# Minibinder design against a Cerasicoccus peroxiredoxin-like protein

The target is a peroxiredoxin-like family protein from Cerasicoccus, possibly a single domain of it. The binder is a helical miniprotein of 66 residues.

Target sequence: MSAVEIGQPLPNSIRALPLLRGDGESVSVESLIAQPALVLVFLRHFGCLACREHVGLWKPHLATFAELGVRVNFVGNGDVDHLRGFIEKAGLANEPADVLTDPEQVVYAALGLENSVASVLSPGAMFNALRAVARGNLQTSVEGDPTQQGGVLIVDGEGKVALLHREARLGDYLPVEQALQTVKSLA

Starting binder: SDYDRRVNAYNPQIIEQAGDDKEALAGLINSVMAALAEGVQAGKSEAEINEAVLEVMRRFLEELDQ

This is the structural model for those sequences.
Amino acid sequence: MSAVEIGQPLPNSIRALPLLRGDGESVSVESLIAQPALVLVFLRHFGCLACREHVGLWKPHLATFAELGVRVNFVGNGDVDHLRGFIEKAGLANEPADVLTDPEQVVYAALGLENSVASVLSPGAMFNALRAVARGNLQTSVEGDPTQQGGVLIVDGEGKVALLHREARLGDYLPVEQALQTVKSLA
Amino acid sequence: SDYDRRVNAYNPQIIEQAGDDKEALAGLINSVMAALAEGVQAGKSEAEINEAVLEVMRRFLEELDQ
């Protein structure tokens, strides 16, 4: 029901929703909103081979986001143990980024992110999966909901939506340069 | 392509027969991704990998049918 619209405040119903940190601490989306922007990068799940490809595309830019005052938040939907394992496997322990999880997928659902078998097993999704494997992303496990797709939410320091990308299928990533341009326009 | 047609033929059957069984679907999806990874590691051709993926999907449907 609540519409997430660019240029409008992120709805209070979404702001109140919880995310978990690696230590199990629950924080609201509202508590993460800060100047100049909040960047949430929603992953499919922590065991997804495409998700390491996805994080790998962001990693060269994380310092630039940090220079603009933004620590990027990667969000999965596994449990806290999956989250902590992902920090190590994705090489994020010493990066200026944080990892959170939404195990009940309530934030995913509220943002209208795709959740379907076809988004993962369609020919286009399978081509993208093969691309990720060919780039060296060979490990796979079920560490969350494997039919869940990701996206990117950027909210400015006043709580207005600056960008919402909904991935239509596995491997349908927002170009990181577009996210960076958005943050630069808010700084 | 022949692969695309066969995948598209399996997907509706998977959705219909598995329904809301998230655990079964998770197992299927992980098995498909593992077949992709194993084939690449073994140096298999794309055609060989595609056949392995289709076989995973076929076995899944067969097991649901009992």
């Amino acid at each position: 029901m609540s519409a997430v619209e660019i240029g409008q405040p992120l709805p209070n119903s979404i702001r109140a929703l919880p995310l978990l940190r690696g230590d199990g601490e629950s924080v609201s989306v509202e508590s993460l909103i800060a100047q100049p922007a909040l960047v949430l990068v929603f992953l499919r799940h922590f065991g997804c081979l495409a998700c390491r490809e996805h994080v790998g595309l962001w990693k060269p830019h994380l310092a630039t986001f940090a220079e603009l005052g933004v620590r990027v938040n990667f969000v999965g939907n596994g449990d806290v143990d999956h989250l902590r394992g992902f920090i190590e496997k994705a090489g994020l322990a010493n990066e200026p980024a944080d990892v959170l999880t939404d195990p009940e997928q309530v934030v995913y659902a509220a943002l209208g992110l795709e959740n379907s078998v076809a988004s993962v097993l369609s020919p286009g999704a399978m081509f993208n999966a093969l691309r990720a494997v060919a780039r060296g992303n060979l490990q796979t496990s079920v560490e969350g909901d494997p039919t869940q797709q990701g996206g990117v939410l950027i909210v400015d320091g006043e709580g207005k939506v600056a960008l919402l990308h909904r991935e239509a299928r596995l491997g349908d990533y927002l170009p990181v340069e577009q996210a960076l341009q958005t943050v630069k326009s808010l700084a | 392509s022949d692969y695309d047609r066969r995948v598209n033929a399996y997907n509706p059957q998977i959705i219909e027969q598995a329904g809301d069984d998230k655990e079964a679907l998770a197992g299927l999806i992980n098995s498909v991704m593992a077949a992709l990874a194993e084939g690449v590691q073994a140096g298999k051709s794309e055609a060989e990998i595609n056949e392995a993926v289709l076989e995973v999907m076929r076995r899944f449907l067969e097991e649901l049918d009992q």

The target site combines a largely hydrophobic helical surface, from Val117 to Ala134, with a more polar loop that includes Leu138, Thr140, Ser141, Val142 and Asp145. All structures and binding outcomes here are predictions, with no experimental measurements behind them.

Substitutions are always in the binder. Each variant is built on and compared with the reference, the best design so far.

## 1. Ile15Val + Leu36Ile

Ile15Val + Leu36Ile is predicted to be roughly affinity-neutral. Val15 keeps the contact with target Val117, while position 36 moves from target Ala129 to Leu130 and Val133. Some packing on the target loop is lost, so gains and losses may cancel. The starting design remains the reference.

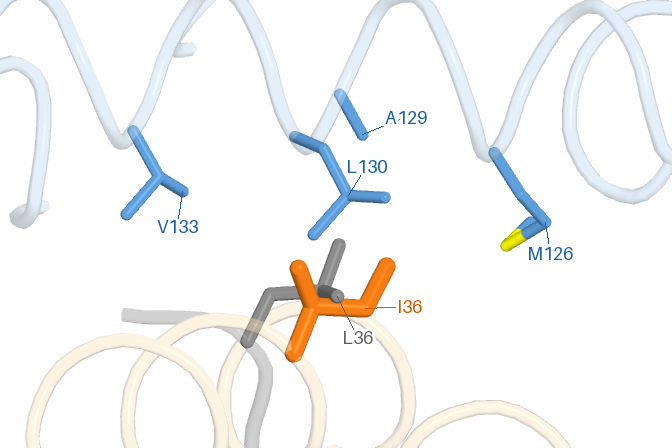
Leu36Ile beside target Met126, Ala129, Leu130 and Val133, with the old side chain gray, the new one orange and target residues blue. Throughout, dashed lines are the polar contacts of just the one model drawn; the text counts only contacts that most of the models share.

## 2. Asp4Ile + Glu46Val

Asp4Ile + Glu46Val, placed in the reference, favorably shifts predicted binding. Position 4 still lies against target Pro123, and position 46 against Leu130. Both partners are nonpolar, so they probably suit hydrocarbon side chains better than carboxylates, which are costly to shield from water. This variant becomes the reference.

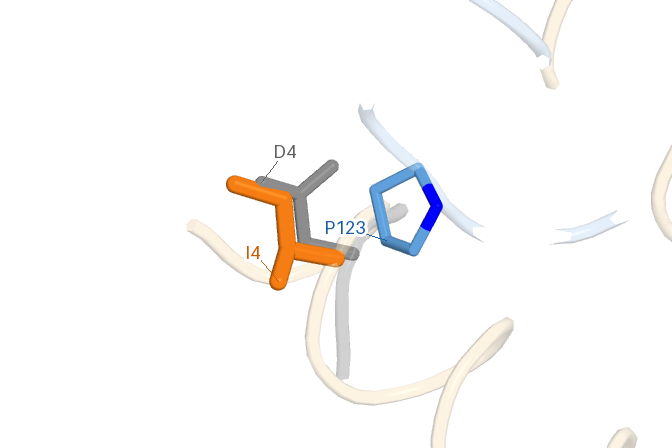
Asp4Ile beside target Pro123.

## 3. Ile14Phe + Ile49Leu

With Ile14Phe + Ile49Leu, the binder is expected to bind much worse. Ile14 only grazes target Val117 and Leu121, as Ile49 does Leu130, and the variant has no reliable placement on the target. Such light contacts do not explain the drop, and both substitutions are discarded.

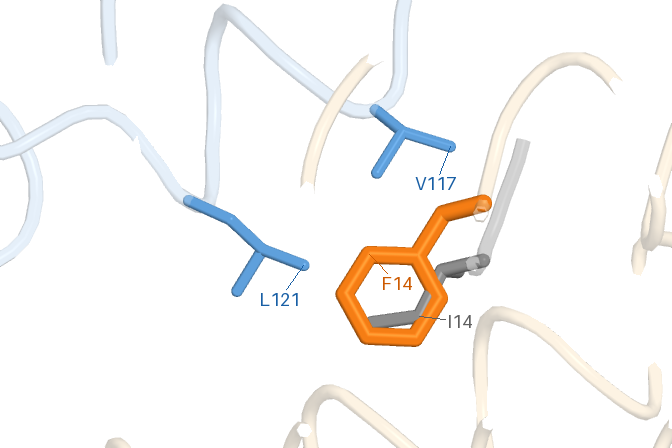
Ile14Phe beside target Val117 and Leu121.

## 4. Asn11His + Ile14Met

If the binder takes on Asn11His + Ile14Met, its predicted engagement is severely impaired. Asn11 rests on target Leu121 and hydrogen-bonds to its backbone, with Ile14 at the fringe nearby. The variant's binding mode is uncertain. Histidine may fail to reproduce that bond, though Met14 could also contribute. Neither is kept.

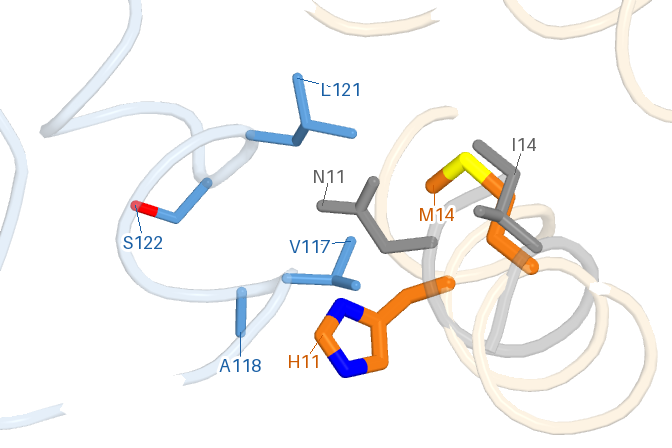
Asn11His + Ile14Met beside target Val117, Ala118, Leu121 and Ser122.

## 5. Ile14Leu + Ala37Ser

Ile14Leu + Ala37Ser brings predicted binding down. Leu14 brushes only target Leu121, no longer Val117. Ser37 keeps alanine's contact with target Leu138 and adds a hydrogen bond to its backbone, while binder Asn30 loses its packing on Thr140. The added bond does not ensure a better design, and the reference stands.

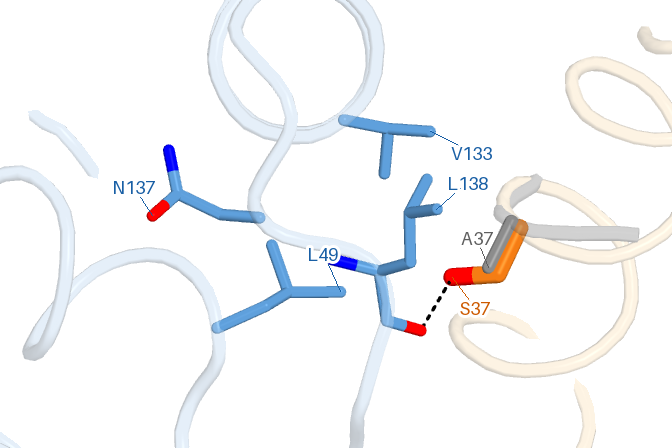
Ala37Ser beside target Leu49, Val133, Asn137 and Leu138.

## 6. Ala34Leu

Ala34Leu is predicted to be affinity-enhancing. Alanine hardly reaches target Thr140, whereas leucine packs against it, plausibly covering the threonine's nonpolar surface. Elsewhere, binder Val7 gains target Met126 and Leu36 gains Leu130, while Val32 and Met33 give up Met126 and Leu170, respectively. This variant becomes the reference.

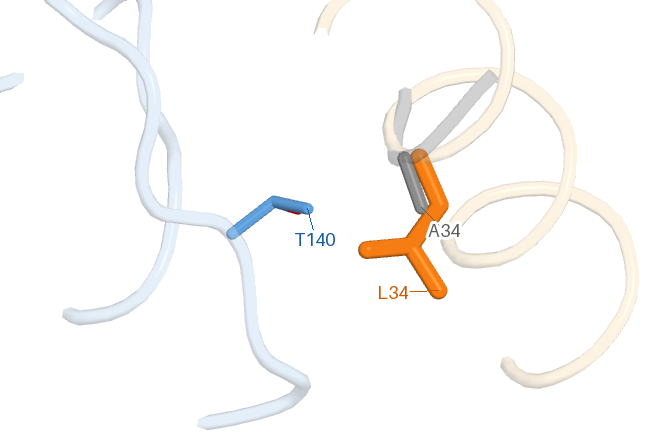
Ala34Leu beside target Thr140.

## 7. Asn11Glu + Ser31Ala

Asn11Glu + Ser31Ala shifts modelled binding unfavorably. Glu11 meets target Ala118, losing both the packing on Leu121 and the hydrogen bond to its backbone. Position 31 has no stable target contact either way, which makes the loss of asparagine the likelier cause. The pair is dropped.

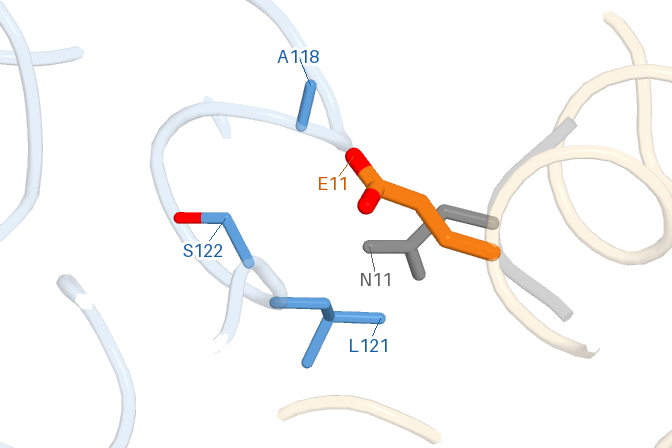
Asn11Glu beside target Ala118, Leu121 and Ser122.

## 8. Asn8Phe + Asn30Tyr

If Asn8Phe + Asn30Tyr is made, binding is predicted to be far worse. Asn8 touches target Pro123, while Asn30 nestles against Thr140, Ser141 and Val142, hydrogen-bonding to Thr140 and the Ser141 backbone. No dependable complex emerges. Tyrosine may be too large for that polar niche, but Phe8 cannot be ruled out. Neither is retained.

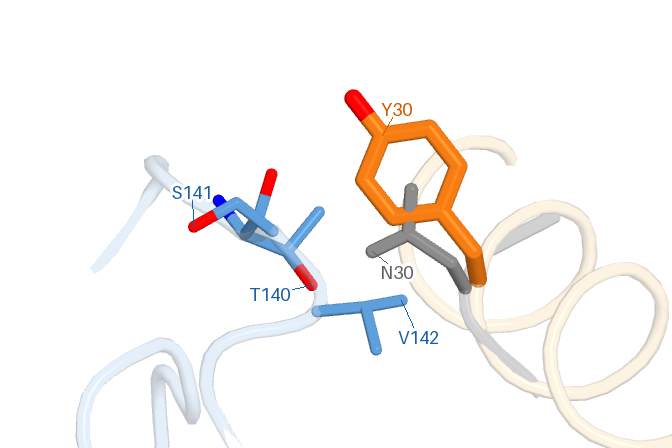
Asn30Tyr, laid onto the reference's pose, beside target Thr140, Ser141 and Val142.

## 9. Asn30Gln

With Asn30Gln, engagement is expected to be impaired. Gln30 still touches target Val142, but trades asparagine's hydrogen bonding for a bond to the Thr140 backbone. Binder Leu34 also loses Thr140, and Ala37 and Gln41 lose Leu138. The amide chemistry is unchanged, so the extra length probably spoils the fit to the loop. Asn30 stays.

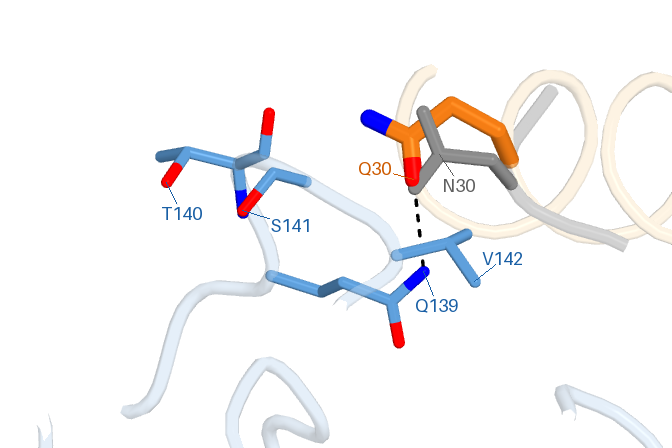
Asn30Gln beside target Gln139, Thr140, Ser141 and Val142.

## 10. Val7Ile + Ile29Phe

Val7Ile + Ile29Phe sends computed binding sharply down. Val7 sits against target Pro123 and Met126, and Ile29 fits among Val120, Leu121 and Pro146. The variant cannot be positioned with confidence. Both substitutions add bulk where packing already exists, so either may crowd the interface. The reference is unchanged.

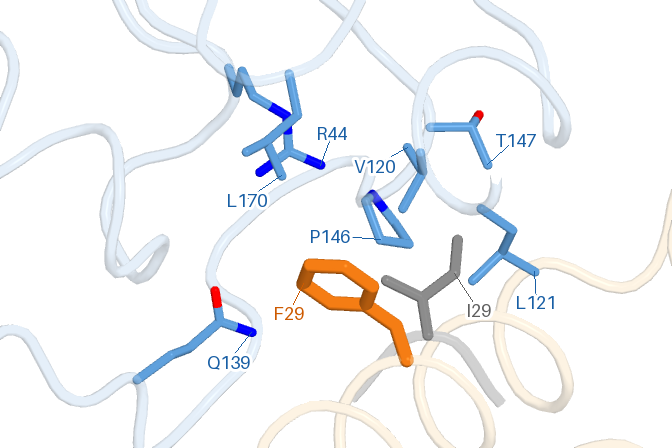
Ile29Phe among target Val120, Leu121, Pro146 and neighboring residues.

## 11. Leu25Val + Val32Arg

Leu25Val + Val32Arg is predicted to be strongly affinity-reducing. Leu25 covers target Val117 and Val32 covers Leu121, and the variant yields no trustworthy pose. Valine shortens the reach at 25, while arginine brings a long, charged side chain to a hydrophobic patch. Either could be responsible, and both are set aside.

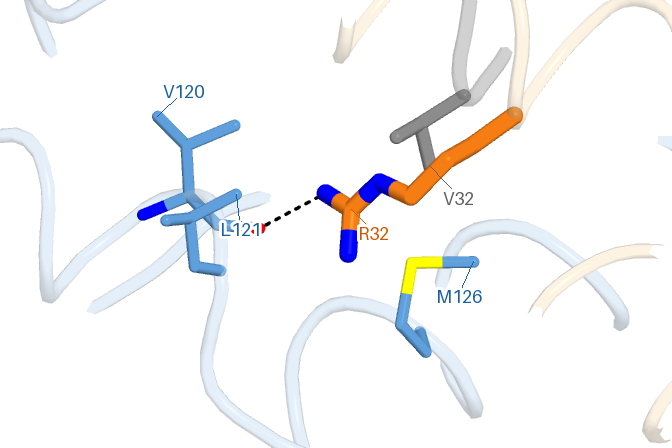
Val32Arg beside target Val120, Leu121 and Met126.

## 12. Ile4Asp

Ile4Asp, placed in the reference, shifts predicted binding very unfavorably. Aspartate still touches target Pro123, but binder Asn30 loses its packing on Thr140 and its bond to the Ser141 backbone. This reversion isolates position 4 and supports a preference for a nonpolar side chain against the proline. Ile4 stays.

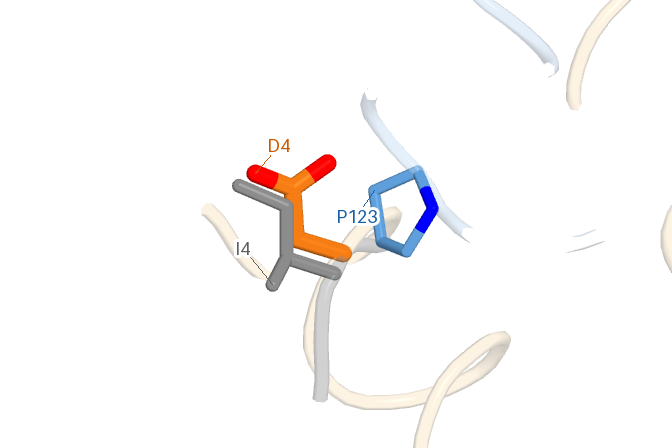
Ile4Asp beside target Pro123.

## 13. Val7Ile + Ile15Leu

With Val7Ile + Ile15Leu, the binder is expected to bind far worse. In the reference, Val7 meets target Pro123 and Met126, and Ile15 meets Val117. The variant's contacts are uncertain. Ile7 also appears in variant 10, suggesting limited room there, although it is never tested alone. Neither substitution is kept.

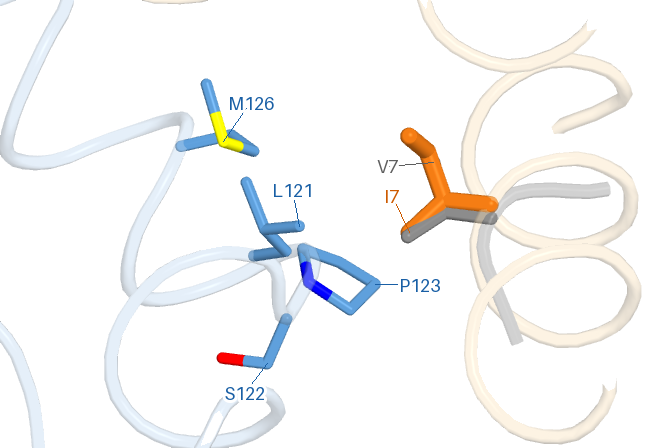
Val7Ile beside target Leu121, Ser122, Pro123 and Met126.

## 14. Ile29Tyr

If the binder takes on Ile29Tyr, predicted engagement is greatly impaired. Tyrosine keeps target Val120 and Pro146, loses Leu121, reaches Val142 and Leu170, and hydrogen-bonds to target Arg44 and Gln139. Meanwhile, binder Asn30 loses its bonds to Thr140 and Ser141. The ring seems to gain contacts at the expense of its neighbor's fit, consistent with the phenylalanine in variant 10. Ile29 stays.

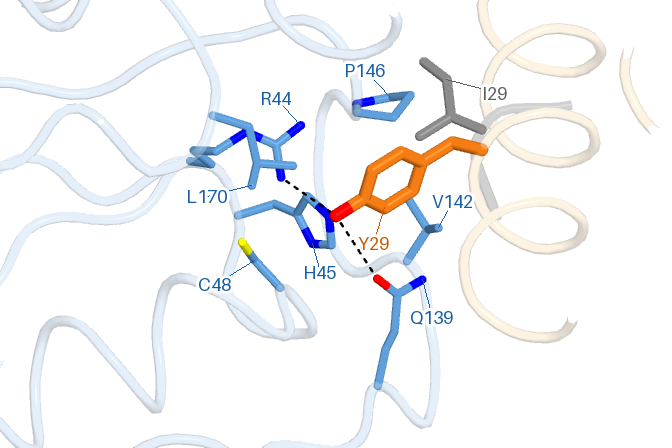
Ile29Tyr among target Arg44, Gln139, Val142, Pro146 and Leu170.

## 15. Pro12Arg + Val40Trp

Pro12Arg + Val40Trp brings predicted binding up. Trp40 extends valine's contact with target Val133 to Ala134, though binder Ile15, Met33 and Leu36 lose some packing. Position 12 makes no lasting target contact before or after, but removing proline may steady the first helix. The credit cannot be divided, and both enter the reference.

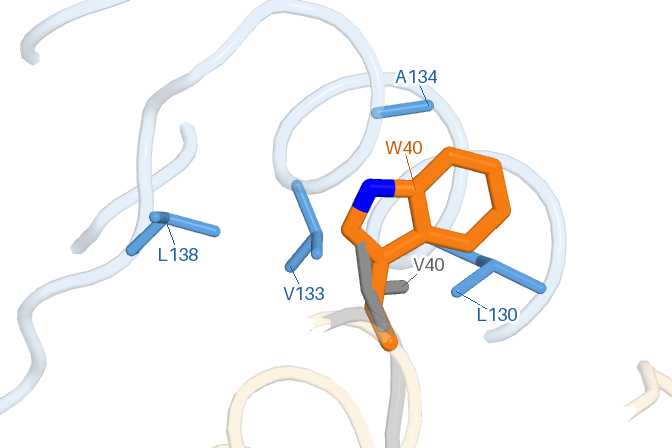
Val40Trp beside target Leu130, Val133, Ala134 and Leu138.

## 16. Ala26Leu + Ala37Met

Ala26Leu + Ala37Met is predicted to be strongly affinity-reducing. Ala26 lies against target Val142 and Pro146, and Ala37 against Leu138. The variant has no well-defined binding mode. These small side chains may let the helix approach the loop closely, and enlarging either could prevent that. Both alanines stay.

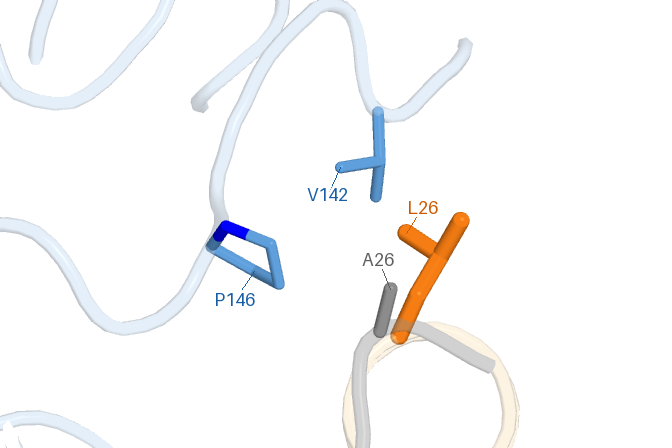
Ala26Leu beside target Val142 and Pro146.

## 17. Asn11Asp + Leu36Val

Asn11Asp + Leu36Val shifts modelled binding far in the unfavorable direction, leaving the pose unresolved. Aspartate has asparagine's shape but lacks its hydrogen-bond donor, which may cost the bond to the target Leu121 backbone. Valine may also fall short of Leu36's partner, target Ala129. The pair is discarded.

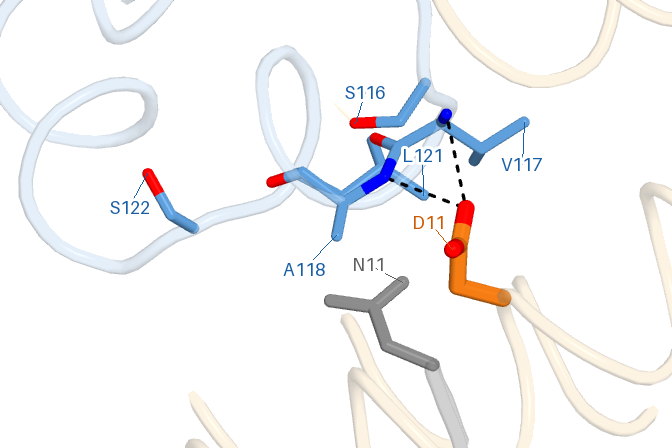
Asn11Asp beside target Ser116, Val117, Ala118, Leu121 and Ser122.

## Final design

The best design is variant 15, carrying Asp4Ile + Pro12Arg + Ala34Leu + Val40Trp + Glu46Val. It is predicted to bind far better than the starting design, with a confidently modelled interface.

Final binder: SDYIRRVNAYNRQIIEQAGDDKEALAGLINSVMLALAEGWQAGKSVAEINEAVLEVMRRFLEELDQ

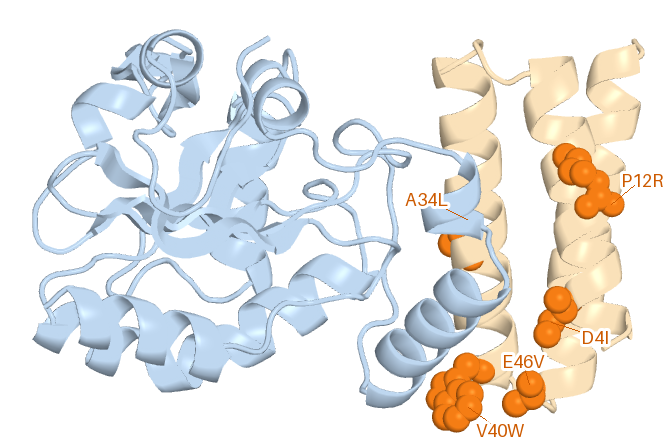
The final complex, with the target pale blue, the binder pale orange and side chains that differ from the start as orange spheres.

## What this target wants

The predictions favor nonpolar coverage of the target's helical surface. Binder Ile4 and Val7 cover target Pro123, Leu25 covers Val117, and Leu28, Ile29 and Val32 surround Leu121. Further along, Met33 and Leu36 meet Ala129, Val46 meets Leu130, and Val53 meets Met126. Larger hydrophobic side chains appear to fit where Leu34 reaches Thr140 and Trp40 reaches Val133 and Ala134. Ile4 and Leu34 have the clearest support, since single substitutions test them.

The favored polar contacts are short amides: binder Asn30 to target Thr140 and the Ser141 backbone, and Asn11 to the Leu121 backbone. Every variant replacing either fares worse. Binder Lys22 forms a salt bridge with target Asp145 and hydrogen-bonds to Asn115 and Thr147, though no variant tests it.

The predictions disfavor aspartate at binder position 4, an aromatic ring at 29 and a longer side chain at 30. Paired substitutions also suggest avoiding charge at 11 and 32, extra bulk at 7, 26 and 37, and replacement of Ile14. New contacts appear to help little when they disturb the fit against the target loop.